# Variants of a minibinder against flagellar protein FliS

Target, flagellar protein FliS: MALPKNQRYVQPQNVREAMEVIQDLFNQYRHEPLTQQLLNYHLGLIQRLQTDIYVTAVKENDPQQLKQLDGMIEAMKTWTQIRTANRPFNAKMKNFKLVSSNRPKFKKHSHKIKGQHNFHAARH

Starting binder: MSKEELIEYLIEIRKRVMRAGQAGDVRELYRLRREAREIAENPDLPEIARLFAKTIMMMIEEYLAMQ

Structure prediction before any mutation:
Amino acid sequence: MALPKNQRYVQPQNVREAMEVIQDLFNQYRHEPLTQQLLNYHLGLIQRLQTDIYVTAVKENDPQQLKQLDGMIEAMKTWTQIRTANRPFNAKMKNFKLVSSNRPKFKKHSHKIKGQHNFHAARH
Amino acid sequence: MSKEELIEYLIEIRKRVMRAGQAGDVRELYRLRREAREIAENPDLPEIARLFAKTIMMMIEEYLAMQ
Repeated sequence: MALPKNQRYVQPQNVREAMEVIQDLFNQYRHEPLTQQLLNYHLGLIQRLQTDIYVTAVKENDPQQLKQLDGMIEAMKTWTQIRTANRPFNAKMKNFKLVSSNRPKFKKHSHKIKGQHNFHAARH
Repeated sequence: MSKEELIEYLIEIRKRVMRAGQAGDVRELYRLRREAREIAENPDLPEIARLFAKTIMMMIEEYLAMQ
């Protein structure tokens, strides 16, 4: 029997796991309308990569992983530049770098799955 | 300075960069850039520290560009 959700938050066990979670989140929202709420959420993810995740990555002493983290941060900043310039973003993140994303197969079914809001606007 | 001490030093440098950047303290940003560059360009230091220092230098350049 699967346990119910709402357990206390469990932080990722390592940098790679944290990077994968954030990559998946980025790929989920990369095409959503750029509201202030989404921009703040995105910038918050970049801040996490640049702060606690970065320090942990340095301590793990894996230069290749740190290079991937650096590249991932730059990829996410590139998204910010393109989206705030009101240009189309034609990529997804794979292996922590941007690759062309020409025509994704949509899999979004009904909106009956959506009755909740995941982003809340904060006044700037 | 041990590898661990060097990493802790760079973590502190990074905190000072963020404070100086938010305060618009350009003189401090230039000073911190020089300190980070010395580490980034020293081939005798661990690669992880040199990479970290290069990232700190990029942060400094971003703050300076906003001035």

All structures and outcomes reported here were predicted by computation, and none was checked by experiment.

## 1. T55H

With T55H, the modelled interface improved greatly over the start, and this variant became the running best. On binder helix 3, T55 had packed against target Y54 and hydrogen-bonded to Y54 and D70. Histidine gave up those bonds but lay against both Y54 and Q50 and bonded to the Q50 backbone. Its ring probably suited the site by combining a broad packing surface with a polar edge. The gain came although binder E8 lost its salt bridge to target K59.

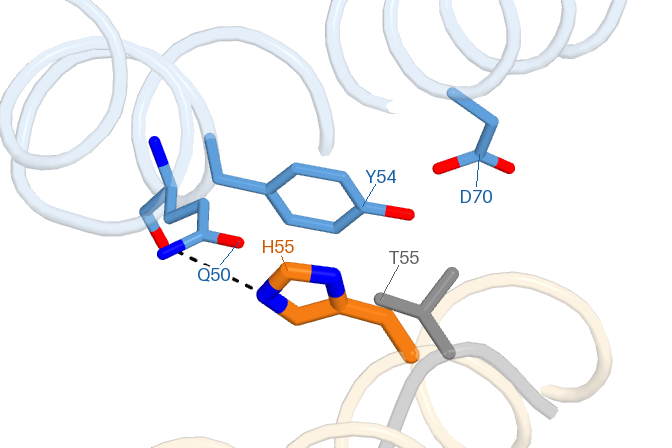
T55H, with the old side chain in gray, the new one in orange and target Q50, Y54 and D70 in blue. The close-ups each come from a single predicted structure, whose polar contacts are dashed; the description keeps to bonds found in a majority of the models.

## 2. I48L and L51V

The helix 3 pair I48L and L51V was far inferior to the running best by the score. Position 48 kept target N61 and P63 but lost V58 and L66, while position 51 kept target L66 and K67 but lost P63. Both side chains remained hydrophobic, which suggested that branching and reach mattered on this patch.

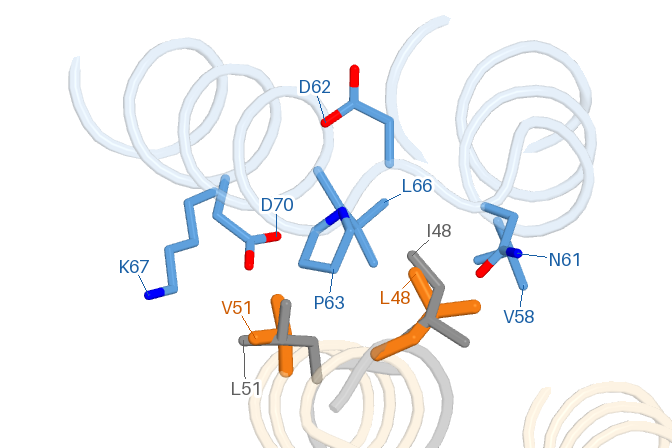
I48L and L51V beside target V58, N61, P63, L66 and K67.

## 3. F52K and H55V

Combining F52K and H55V on helix 3 made the modelled interface deteriorate severely. Binder F52 had covered target Y54 and V58, and H55 had engaged target Q50 and Y54. The variant could not be placed reliably, so its contacts were unknown. Removing both rings and putting a charge against a nonpolar surface was a plausible cause.

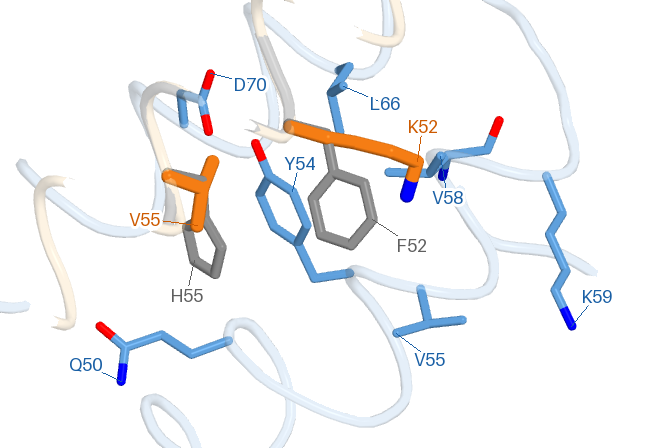
F52K and H55V overlaid on the earlier design's pose, near target Q50, Y54 and V58.

## 4. I7R and R14V

The variant carrying I7R and R14V on helix 1 was inferior by the score. Position 7 still touched target V58, though now with a charged residue. Valine at 14, probably too short, lost arginine's packing on target T51 and its hydrogen bonds to the Q50 and T51 backbone. Elsewhere, binder M18 and M58 gained packing on target T51 and Q50, respectively, while binder K3 lost its bond to N61, and E47 and L51 left P63.

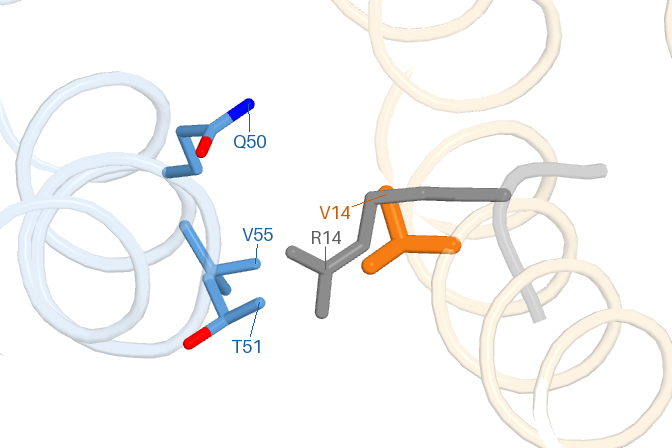
R14V opposite target Q50, T51 and V55.

## 5. R19A and M58N

R19A with M58N left the modelled interface essentially unchanged, and neither mutation was kept. Position 19 on helix 1 had no lasting target contact as either residue. On helix 3, M58 had only grazed target Q50 and K77, so little was apparently lost when asparagine failed to engage them.

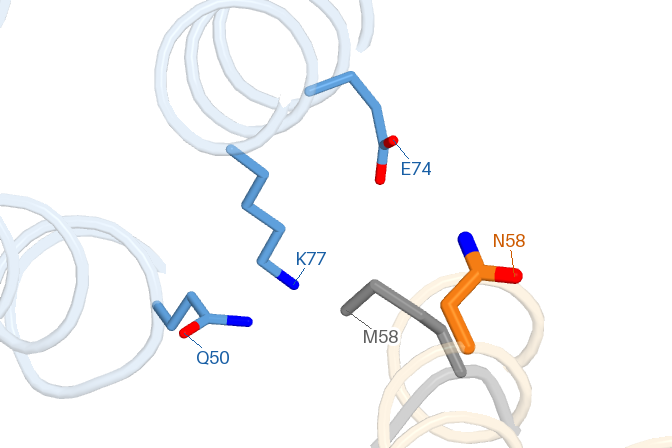
M58N near target Q50, E74 and K77.

## 6. M58R and M59S

After M58R and M59S on helix 3, the modelled interface improved, and both mutations were carried forward. Arginine replaced methionine's marginal contacts with a salt bridge to target D70, whereas position 59 had no stable target contact before or after. A long, positive side chain suited the acidic partner, but its contribution could not be separated from that of the serine.

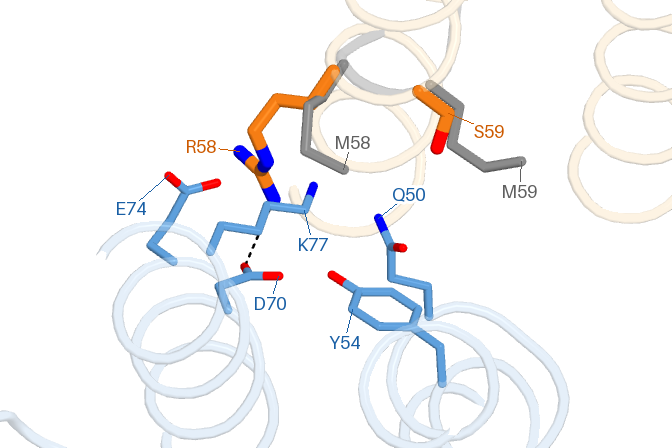
M58R and M59S with target Q50, Y54, D70, E74 and K77.

## 7. R58P and E62S

R58P together with E62S proved far inferior by the score. The salt bridges from binder R58 to target D70 and from binder E62 to target K77 disappeared, as did the packing of binder R14 on T51. Proline lacks a backbone amide hydrogen and may also have disturbed helix 3, so the missing charges were not necessarily the main cause.

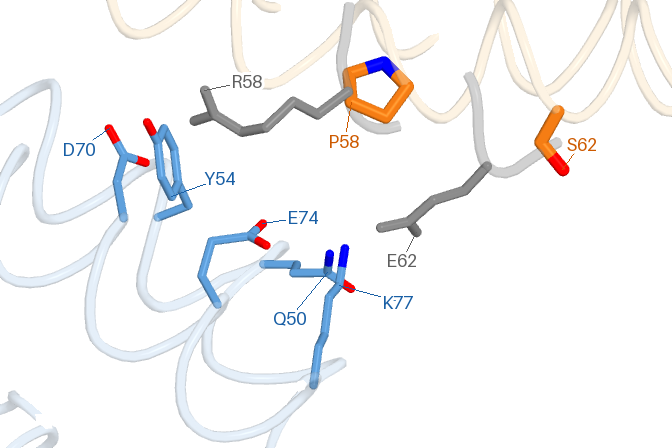
R58P and E62S facing target D70, E74 and K77.

## 8. R14F and K15R

The helix 1 mutations R14F and K15R gave a variant superior by the score, which became the running best. Phenylalanine surrendered the hydrogen bond to the backbone of target T51 but packed against both T51 and V55, whose methyl groups plausibly suited a nonpolar ring. Position 15 made no persistent target contact in either form, and binder E62 gained a hydrogen bond to target Q50. The contacts pointed toward F14, although it was not tested alone.

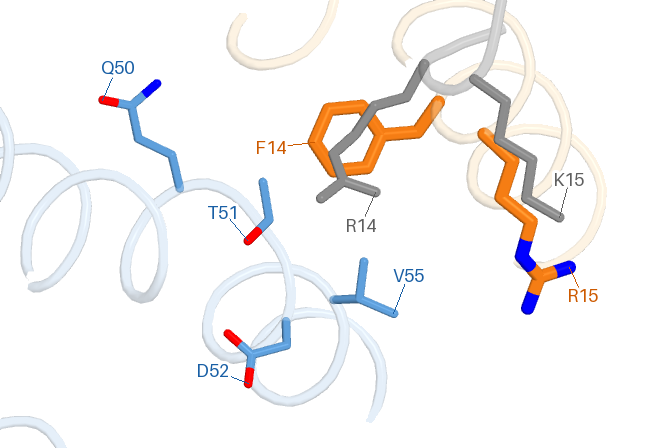
R14F and K15R beside target Q50, T51, D52 and V55.

## 9. H55I and R58K

With H55I and R58K on helix 3, the modelled interface deteriorated sharply. Isoleucine touched target Y54, L66 and D70 but lost histidine's packing and backbone bond at Q50. Lysine kept the salt bridge to target D70 and added another to E74. Binder F14, L51 and F52 also lost contact with target V55, L66 and Y54, respectively. Extra charge pairing apparently could not offset the loss of histidine and the looser packing.

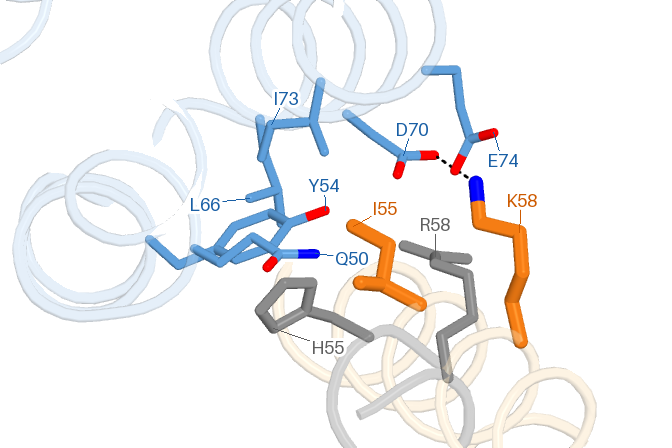
H55I and R58K among target Q50, Y54, L66, D70 and E74.

## 10. K3Y

K3Y made no appreciable difference by the score and was not retained. At this helix 1 position, tyrosine preserved lysine's hydrogen bond to target N61 and added packing there, while binder E47 and L51 lost contact with target P63. Either these changes balanced out or each mattered little.

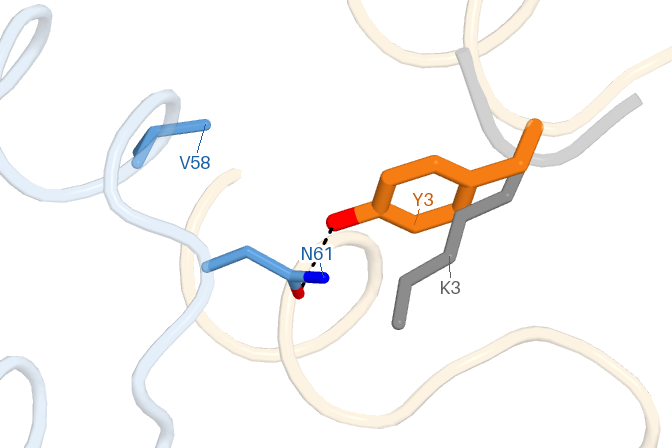
K3Y next to target V58 and N61.

## 11. I7W and L51F

Pairing I7W on helix 1 with L51F on helix 3 caused a large deterioration of the modelled interface. Tryptophan kept target V58 and reached K59, while phenylalanine kept target L66 and K67 but lost P63. Binder K3 lost its bond to N61, and binder E47 lost both its P63 packing and its K67 salt bridge. The bulkier rings may have pushed this end of the binder out of position.

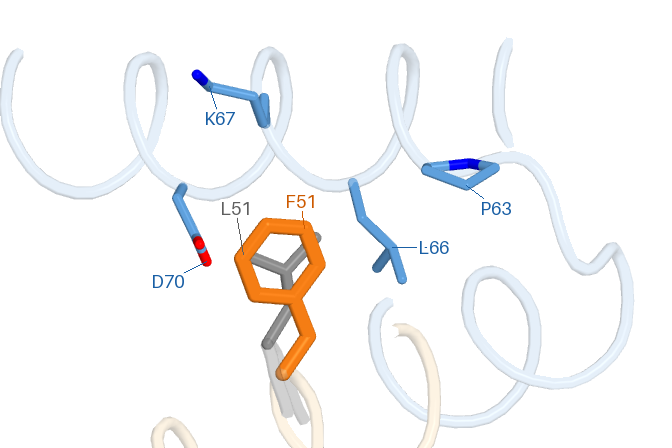
L51F against target P63, L66, K67 and D70.

## 12. K3Y and I48R

The combination of K3Y and I48R was markedly inferior by the score. Binder I48 had nestled among target V58, N61, P63 and L66. Arginine hydrogen-bonded to N61 and the V58 backbone but packed only against N61. Position 3 lost its bond to N61, and binder E47 and L51 left P63. Since K3Y alone had been neutral, the likely cause was I48R, which brought a long, charged side chain into a largely nonpolar site.

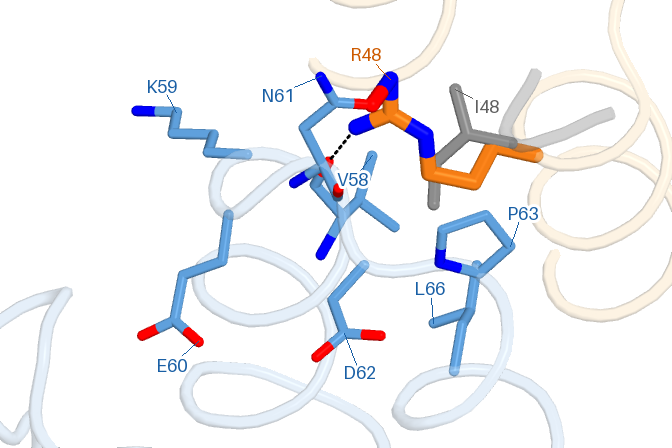
I48R amid target V58, N61, P63 and L66.

## 13. L51Y and E62D

When L51Y and E62D were introduced on helix 3, the modelled interface deteriorated. Tyrosine kept target L66 and K67 and exchanged P63 for packing and a hydrogen bond at D70. The shorter aspartate retained the salt bridge to target K77 but not the bond to Q50. Binder K3 and E47 also lost their target contacts, as in variant 11, again suggesting that a ring fitted poorly at 51.

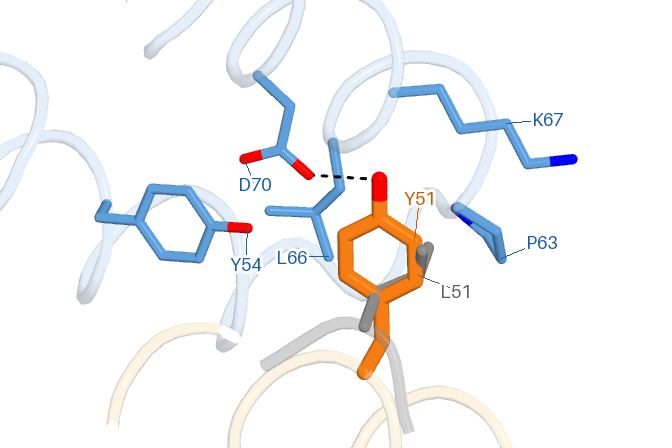
L51Y with target Y54, P63, L66, K67 and D70.

## 14. F14Q and F52S

F14Q plus F52S was inferior to the running best by the score. On helix 1, glutamine traded packing on target T51 and V55 for a hydrogen bond to the Q50 backbone. On helix 3, serine still touched target V58 but no longer Y54. The new polar bond seemingly did not repay the lost aromatic surface.

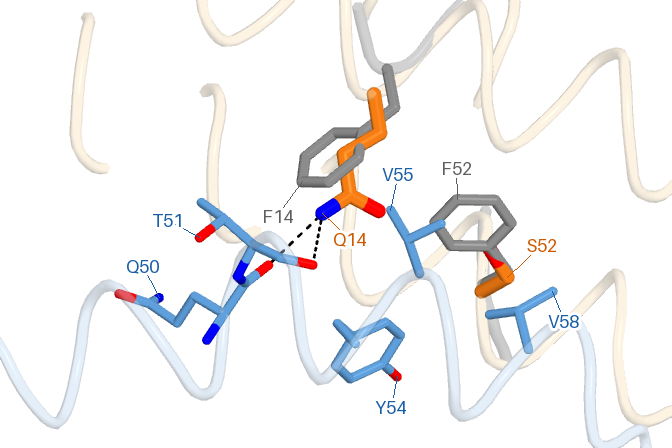
F14Q and F52S opposite target Q50, T51, Y54, V55 and V58.

## 15. I13V and S59V

Under I13V and S59V, the modelled interface held about level, and the running best stood. Position 13 on helix 1 had no consistent target contact either way, and valine at 59 on helix 3 gained only a glancing contact with target Q50. Both positions appeared peripheral.

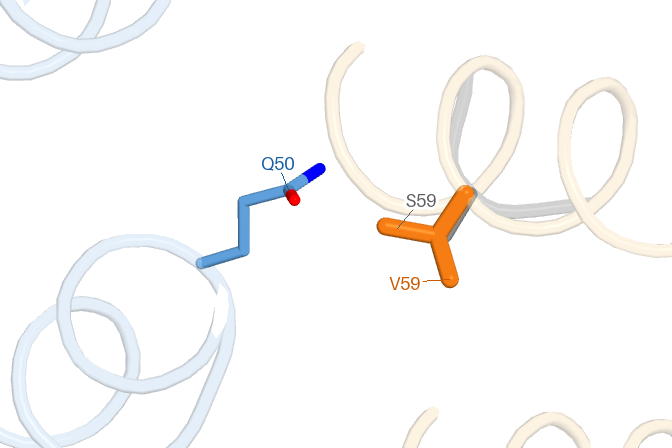
S59V near target Q50.

## 16. I11F and L51F

The variant with I11F and L51F was far inferior by the score. On helix 1, F11 added target V58 to isoleucine's contacts with V55 and K59. On helix 3, F51 again kept target L66 and K67 but lost P63. These modest contact changes did not explain so large a decline, though the result of variant 11 cast suspicion on the shared L51F.

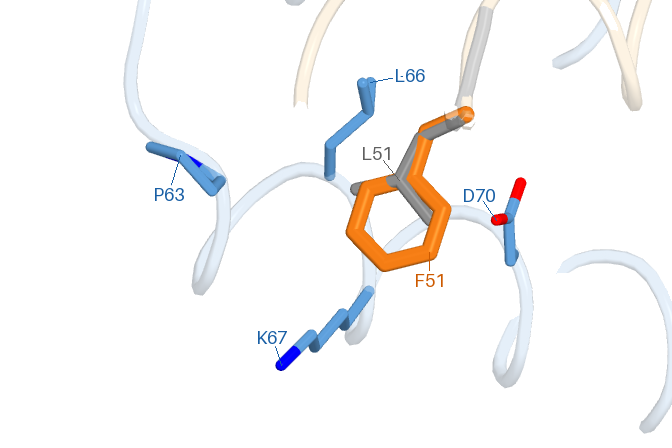
L51F beside target P63, L66, K67 and D70.

## 17. R58N and S59V

R58N and S59V on helix 3 roughly matched the running best by the score and were not adopted. Asparagine lost the salt bridge to target D70, and valine merely brushed target Q50. The bridge therefore seemed dispensable in this setting, which cautioned against crediting it alone for the gain in variant 6.

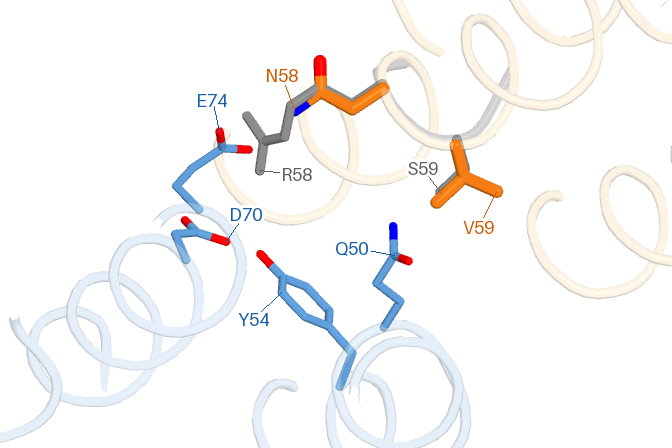
R58N and S59V with target Q50, Y54, D70 and E74.

## 18. F14E and E47D

With F14E and E47D, the modelled interface deteriorated. On helix 1, glutamate made only faint contact with target Q50 and V55, in place of phenylalanine's packing on T51 and V55. On helix 3, aspartate kept target P63 but lost the salt bridge to K67, and binder E62 lost its bond to Q50. A charge on a partly nonpolar patch and a shorter reach at 47 may both have contributed.

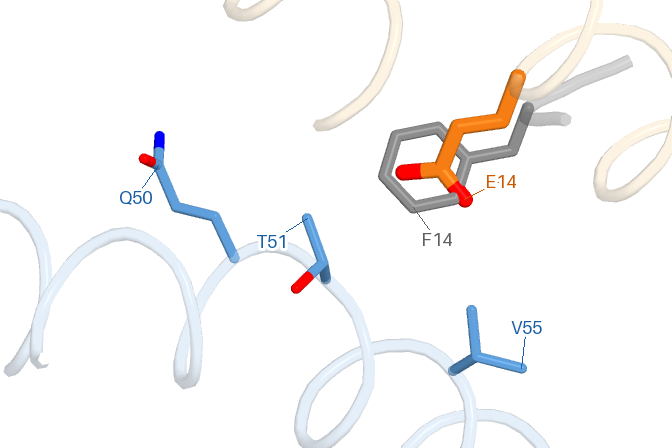
F14E facing target Q50, T51 and V55.

## The best design and what the predictions favored

The overall best was variant 8, which carried R14F, K15R, T55H, M58R and M59S. It was far superior to the start by the score, and its interface was predicted with confidence.

Final binder: MSKEELIEYLIEIFRRVMRAGQAGDVRELYRLRREAREIAENPDLPEIARLFAKHIMRSIEEYLAMQ

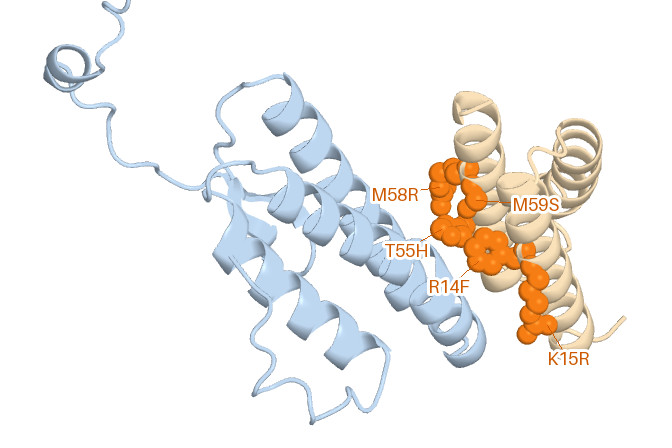
The whole final complex, with the target in pale blue, the binder in pale orange and side chains that differ from the start as orange spheres.

The predictions favored a binder that covered the helical FliS surface around T51, Y54, V55, V58 and L66 with closely fitting side chains. The clearest preference was for histidine at binder position 55, packed against target Q50 and Y54 and bonded to the Q50 backbone, as this was the only gain traced to a single mutation. Paired mutations gave less direct support for phenylalanine at binder positions 14 and 52, isoleucine at 7, 11 and 48, and leucine at 51.

Around this core, the favored design used glutamates at 47 and 62 to reach target K67 and K77, and variants that shortened either fared worse. Binder R58 paired with target D70, although asparagine was tolerated there. Binder positions 3, 13, 19 and 59 also accepted substitutions.

The predictions disfavored variants with aromatic bulk at binder positions 7, 11 or 51, new charges in the nonpolar core, altered branching or length at 48 and 51, aliphatic replacements for H55, or proline in helix 3. Added hydrogen bonds and salt bridges did not rescue variants whose core packing had been disrupted.